The target was the Retrotransposon Copia-like N-terminal domain-containing protein from Phaseoleae, or possibly one domain of it.

Target sequence: MASLGPILPISGTPTITTEKLNGKNYLSWAASMELWFLGQGYHNHLEMEDPEGSDESRAKWKKLDFQLCVVLWQSVETGILGTLRAFKTCYSFWKKAQNIYANDI

Starting binder sequence: NAERSIIRGVRALLDMIQALREARKNGPSSDDEHSHHRMMLRRIFRSLFYRLIHRLYRRLRRRGRNHGFGRRVERIIRLLEKQFDQEFDEFEQS

This is the structural model for those sequences.
Amino acid sequence: MASLGPILPISGTPTITTEKLNGKNYLSWAASMELWFLGQGYHNHLEMEDPEGSDESRAKWKKLDFQLCVVLWQSVETGILGTLRAFKTCYSFWKKAQNIYANDI
Amino acid sequence: NAERSIIRGVRALLDMIQALREARKNGPSSDDEHSHHRMMLRRIFRSLFYRLIHRLYRRLRRRGRNHGFGRRVERIIRLLEKQFDQEFDEFEQS
């Protein structure tokens, strides 16, 4: 799944979505973020918290995962971040955001 | 680079949804001429959106992956279709 190599996410993440997550735009926000993660080759960070593999490969994955989680933190409005701040993996953040803000369950 | 091409196509779906939202913000016209024009533009826009979806599904079936990339893209497309339908319905109500 790491077909894009070691390219790391960089600041400028506010342009990934047209709006930050604000409680009224979950579908648009989620589609934009999923598409970005897919385009970077990191969609699996939204699907699992801890991959199987060697200790070294898992450590590299966790370092990248936290950097990606910071991207997710920056993609939500400040008031919402207070609710989601405790979630420090992409998977836990993603599932919590989905659980709270997905209107079409 | 079939995956990159498909991702660009899915990005175009998102851009079309954004364009629909912006057209809604610019407001309806108060006269009959503008009302008929907007109705025609809505129908054309919806047709283009679903043509792109059909094209993306064909590309996925020809080149896509059933368990990884293809499945993820299909889920994203379904979310965008749902979002488009919601935005389109609200646009028709305005």
């Amino acid at each position: 799944m790491a077909s894009l190599g070691p390219i790391l996410p960089i600041s400028g993440t506010p342009t990934i979505t047209t709006e930050k997550l604000n409680g009224k735009n979950y579908l648009s926000w989620a589609a934009s973020m999923e598409l970005w993660f897919l385009g970077q080759g990191y969609h699996n960070h939204l699907e699992m918290e801890d991959p199987e593999g060697s200790d070294e490969s898992r450590a590299k994955w966790k370092k990248l995962d936290f950097q990606l989680c910071v991207v997710l933190w920056q993609s939500v409005e400040t008031g919402i971040l207070g609710t989601l701040r405790a979630f420090k993996t992409c998977y836990s953040f993603w599932k919590k955001a989905q659980n709270i803000y997905a209107n079409d369950i | 680079n079939a995956e990159r091409s498909i991702i660009r196509g899915v990005r175009a779906l998102l851009d079309m949804i954004q364009a629909l939202r912006e057209a809604r913000k610019n407001g309806p016209s108060s006269d009959d001429e503008h009302s008929h024009h907007r109705m025609m533009l809505r129908r054309i826009f919806r047709s283009l959106f679903y043509r792109l979806i059909h094209r993306l599904y064909r590309r996925l079936r020809r080149r896509g992956r059933n368990h990884g990339f293809g499945r993820r893209v299909e889920r994203i497309i379904r979310l965008l279709e749902k979002q488009f339908d919601q935005e389109f319905d609200e646009f028709e109500q305005s």

All structures and binding outcomes described here were predicted by computer, and none was measured.

The first trial made the swap Arg21Met in the starting design, which served as the reference until a variant surpassed it, and the complex was predicted to form less readily. Arg21, in the binder's first helix, had only grazed the target's Ser28, yet with methionine the binder could not be placed reliably. So faint a contact did not explain the loss.

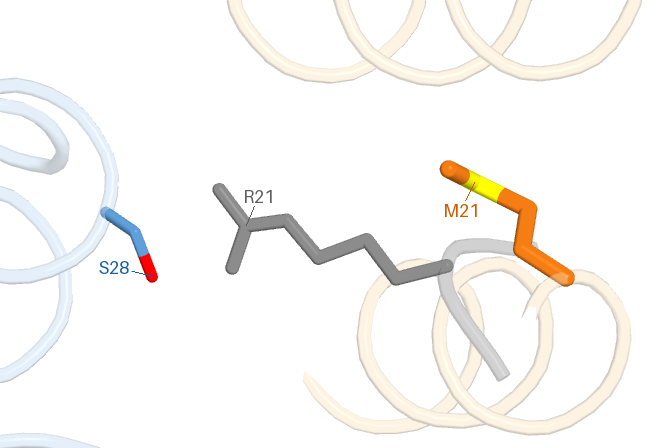
Arg21Met near the target's Ser28, overlaid on the reference pose, with the old side chain in gray, the new one in orange and target residues in blue. Only one of the repeated predictions is pictured each time, with dashes for its possible hydrogen bonds; only those that persist from model to model count as bonds in the text.

Between the reference and the Ile7Lys variant, the better predicted binder was the reference, by a wide margin. Ile7, also in the first helix, had rested against the target's helical residues Leu35 and Leu38, whereas the variant had no dependable binding mode. These leucines offer no partner for a charge, so lysine probably made a poor substitute for a compact hydrocarbon.

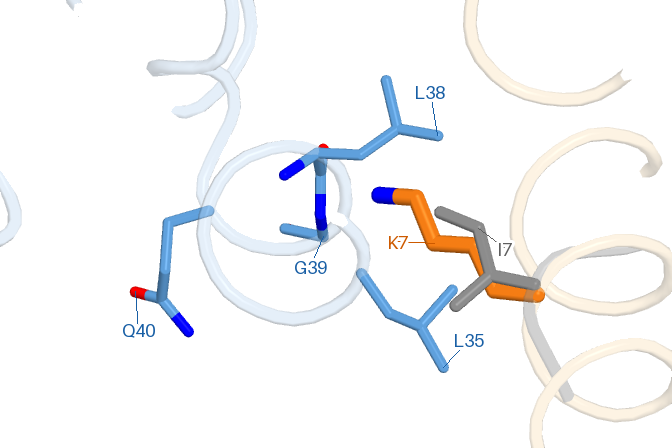
Ile7Lys overlaid on the reference pose, beside the target's Leu35 and Leu38.

After Ile7Tyr, the modelled interface was plausibly less stable. Isoleucine's contact with the target's Leu35 and Leu38 again gave way to an uncertain placement. Tyrosine is uncharged but bulky and has a polar tip, so the two swaps together suggested a site suited to a nonpolar side chain of moderate size.

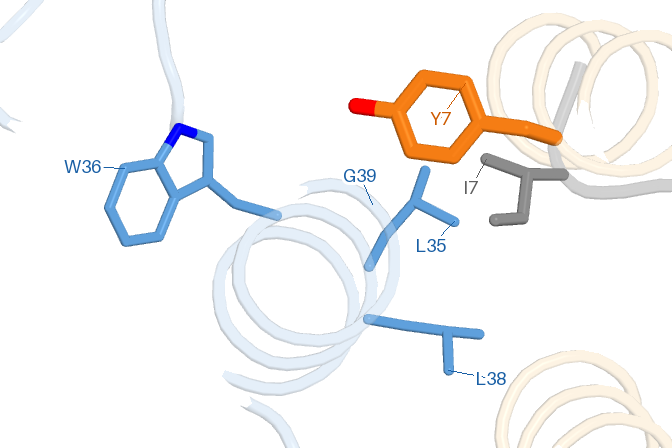
Ile7Tyr with the target's Leu35, Trp36, Leu38 and Gly39.

The Arg72Leu variant was predicted to be a weaker binder than the reference. From the binder's third helix, Arg72 had lain against the target's Leu38 and His43, with a hydrogen bond to His43 and a salt bridge to Glu47. Leucine can make neither polar bond, but with no trustworthy pose for the variant, their loss could not be separated from a poor fit of its shape.

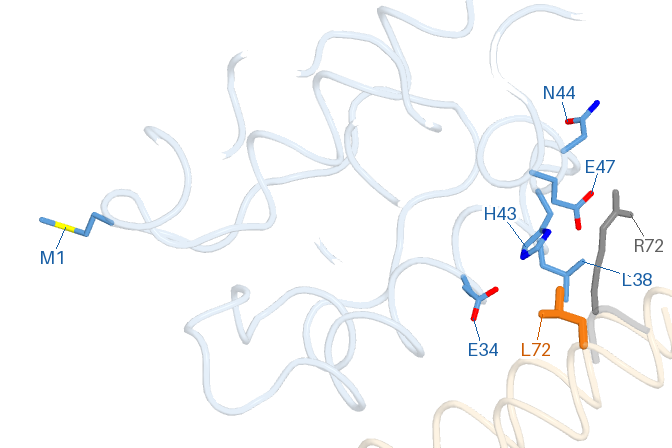
Arg72Leu with the target's Leu38, His43 and Glu47.

With Arg71Asp, the complex was expected to form about as readily as before. Arg71, in the binder's third helix, had just brushed the target's Glu47, and aspartate made no lasting contact. Tolerance of a reversed charge suggested that the attraction to Glu47 had contributed little.

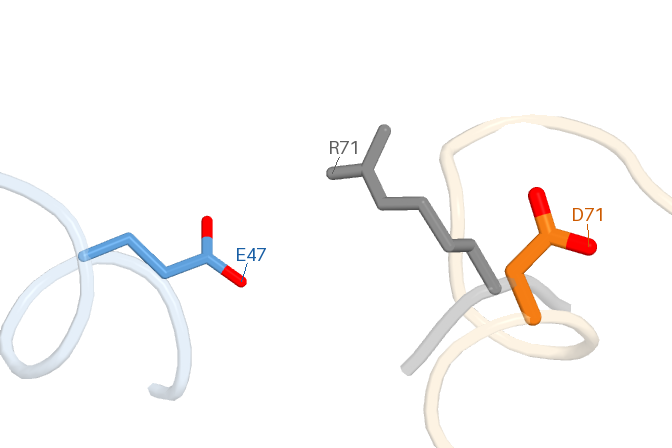
Arg71Asp and the target's Glu47.

Of the reference and the Arg71Lys variant, neither was clearly the better predicted binder. Lysine kept the positive charge but did not maintain arginine's marginal contact with the target's Glu47. Since either charge gave much the same result, binder position 71 appeared peripheral, and the reference was retained.

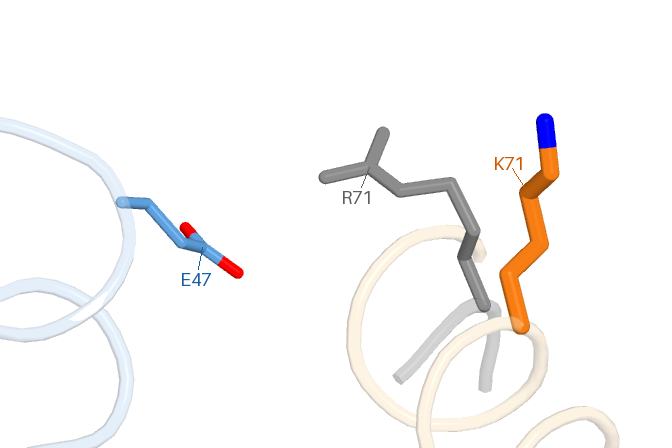
Arg71Lys and the target's Glu47.

The predicted interface after Phe69Lys was plausibly less stable. Phe69, in the binder's third helix, had pressed against the target's Leu38, while the lysine variant could not be positioned with confidence. A flexible, charged chain presumably covered that leucine less well than a broad nonpolar ring.

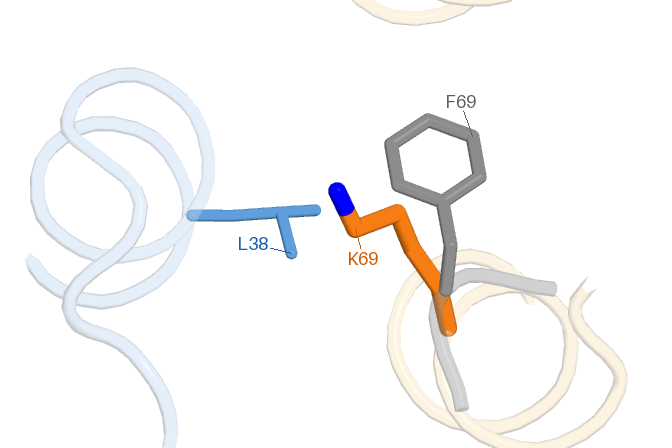
Phe69Lys beside the target's Leu38.

Set against the reference, Val73Phe gave a weaker predicted binder. Val73, one turn further along the third helix, had scarcely reached the target's Leu38, and enlarging it left the binding mode unresolved. The ring may have crowded the interface or the binder's own helices, so a light contact did not necessarily signal room to fill.

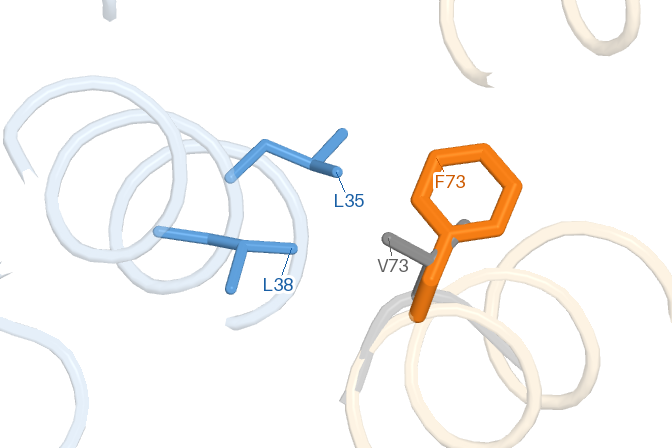
Val73Phe near the target's Leu35 and Leu38.

When the binder underwent Gln18Asn, the complex was predicted to form more readily. Gln18, in the first helix, had made only glancing contact with Thr18 in a target loop, whereas asparagine formed a hydrogen bond to the target's Ser28. The shorter, less flexible side chain probably presented the same amide group better to this hydroxyl-bearing patch. The variant became the reference.

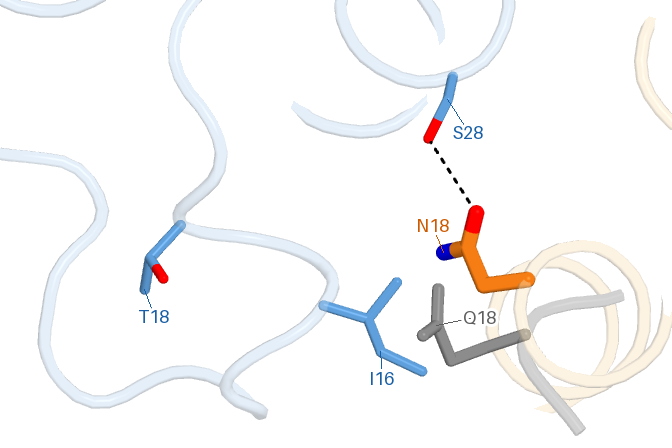
Gln18Asn with the target's Ile16, Thr18 and Ser28.

Of this new reference and its Arg72Ile variant, the variant was the better predicted binder. Isoleucine kept arginine's packing against the target's Leu38 and His43 while giving up the hydrogen bond to His43 and the salt bridge to Glu47, which implied that those bonds were dispensable. Its branching close to the backbone may have fitted where leucine's shape had not, although leucine had been tested before Asn18 was present. The reference now carried Gln18Asn+Arg72Ile.

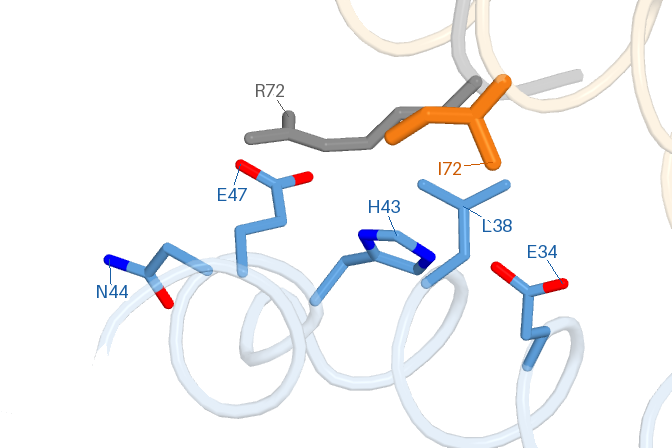
Arg72Ile with the target's Leu38, His43 and Glu47.

When Arg21Met was tried on this background, the modelled interface was plausibly far less stable. The binder's Arg21 now skimmed the target's Lys24, and methionine once more left no reliable pose. The contact again offered no explanation, though arginine may have mattered through the binder's overall charge or helix stability.

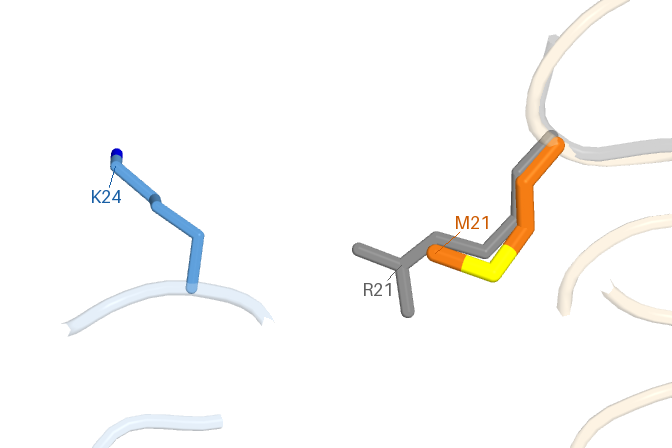
Arg21Met overlaid on the reference pose, near the target's Lys24.

The Phe69Ala variant was computed to be a weaker binder than the reference. Where the binder's phenylalanine had leaned on the target's Leu38, alanine hardly reached it. Removing the ring probably left part of this hydrophobic surface uncovered.

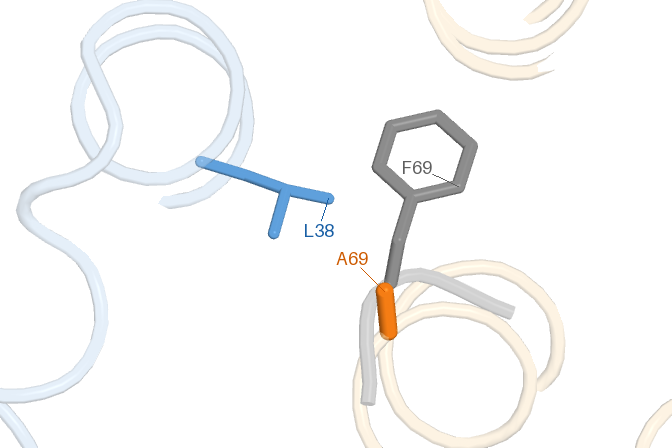
Phe69Ala beside the target's Leu38.

With Leu14Ala, the complex was expected to form much less readily. Leu14, in the binder's first helix, had sat against the target's Ser28 in the reference, and the variant had no well-defined placement. Serine is small, so a large side chain may have been needed to fill the space beside it, although leucine could also have supported the binder's fold.

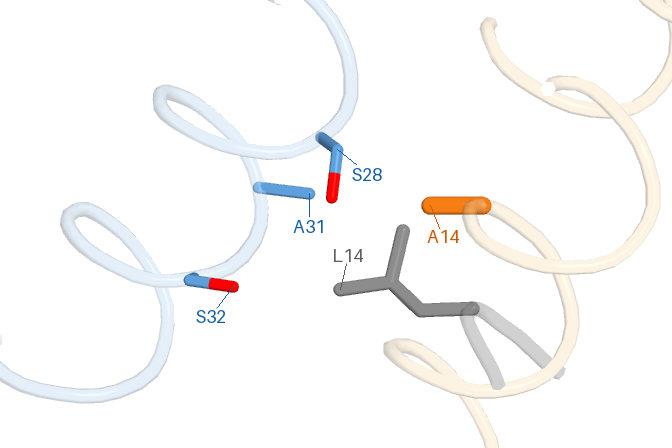
Leu14Ala with the target's Ser28, Ala31 and Ser32.

Between the reference and the Arg21Pro variant, the predictions strongly favored the reference. The light touch of the binder's Arg21 on the target's Lys24 was replaced by an uncertain pose. Proline tends to disrupt helices, but methionine, which suits them, had also fared badly, so the loss of arginine itself was a likely common cause.

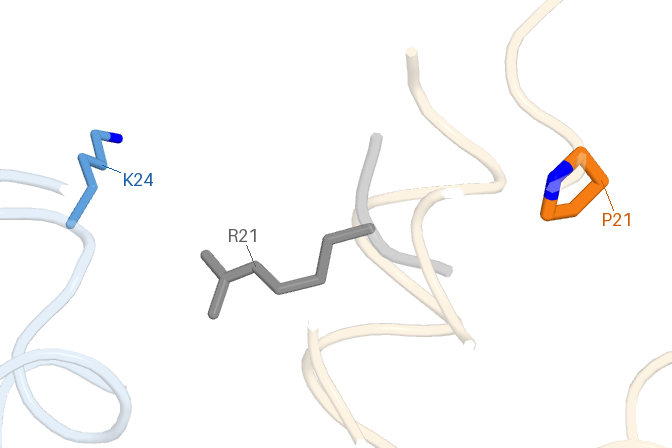
Arg21Pro overlaid on the reference pose, near the target's Lys24.

After Phe69Leu, the predicted interface was plausibly far less stable. The binder's leucine still lay against the target's Leu38, as phenylalanine had, so merely preserving a nonpolar contact seemed insufficient. The contacts did not reveal why the penalty was larger than for alanine.

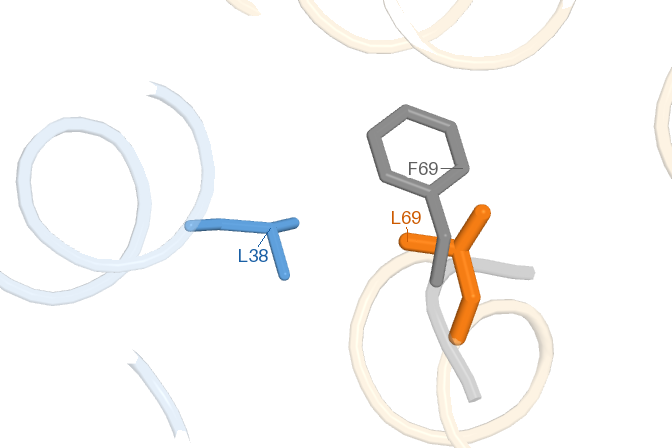
Phe69Leu beside the target's Leu38.

Compared with the reference, the Phe69Ile variant was a weaker predicted binder. Isoleucine also retained phenylalanine's contact with the target's Leu38, but its smaller, branched surface perhaps matched the site less well. The side chain that had helped at binder position 72 thus did not suit position 69, although both faced the same leucine.

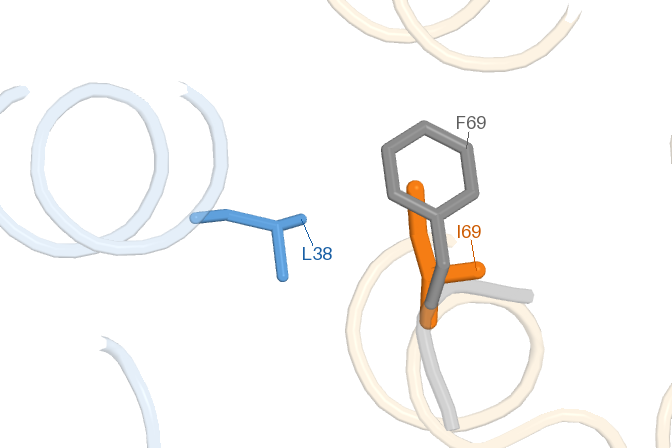
Phe69Ile beside the target's Leu38.

With Phe69Met, the complex was predicted to form less readily. Methionine, long and adaptable, took over the packing against the target's Leu38 without matching phenylalanine's result. Every replacement at this binder position had lost ground, which suggested that the size and flat shape of the aromatic ring mattered.

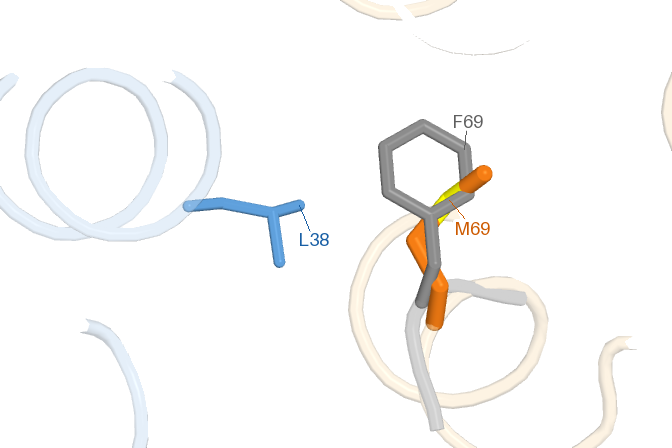
Phe69Met beside the target's Leu38.

Of the reference and the Val10Ala variant, the better predicted binder was the variant. In the binder's first helix, alanine remained against the target's Leu35 as valine had, and the neighboring binder residue Arg11 gained a hydrogen bond to the backbone of the target's Ser32. The smaller side chain may have let the helix settle more favorably, and alanine is also the better helix former. This swap was kept.

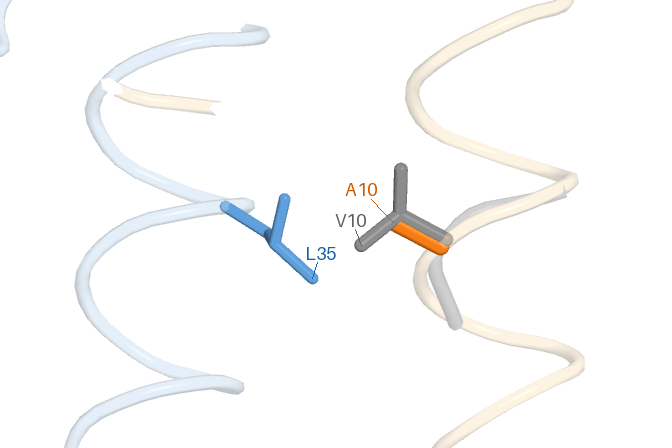
Val10Ala beside the target's Leu35.

The best design overall was therefore Val10Ala+Gln18Asn+Arg72Ile. It was predicted to bind far better than the starting design, and its interface was modelled with confidence.

Final binder sequence: NAERSIIRGARALLDMINALREARKNGPSSDDEHSHHRMMLRRIFRSLFYRLIHRLYRRLRRRGRNHGFGRIVERIIRLLEKQFDQEFDEFEQS

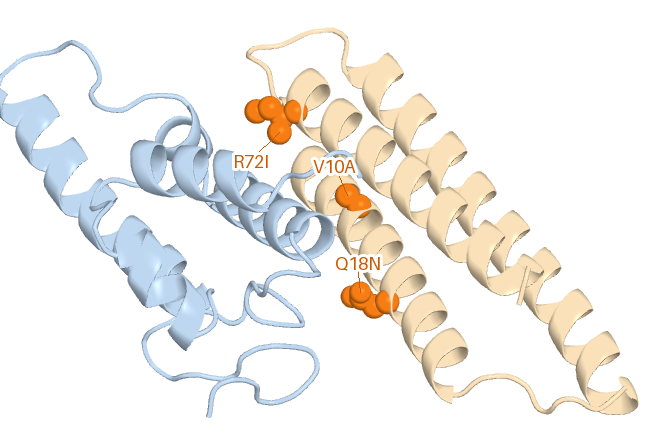
The final complex, with the target in pale blue, the binder in pale orange and the side chains changed by Val10Ala+Gln18Asn+Arg72Ile as orange spheres.

For this target, the predictions favored close nonpolar packing around its Leu35 and Leu38, supplied by the binder's first and third helices. The preferred binder residues were isoleucine at position 7 against both leucines, a small alanine at 10 against Leu35, an aromatic phenylalanine at 69 against Leu38, and isoleucine at 72 against Leu38 and His43. Further along the site, they favored a bulky leucine at binder position 14, over the target's Ser28 and Ser32, and a short amide at 18, whose hydrogen bond in the final model went to the target's Thr18 instead of Ser28.

Other contacts in that model came from positions that were never varied, so their preferences remained untested. The binder's Arg11 lay against the target's Leu35 and formed hydrogen bonds to the backbone of its Ile16 and Ser32, while the binder's Arg75 made a salt bridge to the target's Glu34. The binder's Ile76 covered the target's Glu34 and Leu35, and the binder's Leu79 and Gln83 met the target's Leu27.

On the binder, the predictions argued against lysine or tyrosine at position 7, alanine at 14, lysine or aliphatic residues at 69, and a large ring at 73, and leucine at 72 was unfavorable in the one background tested. They also favored keeping Arg21 despite its slight contact, whereas charge at position 71 made little difference and a salt bridge from position 72 to the target's Glu47 appeared unnecessary.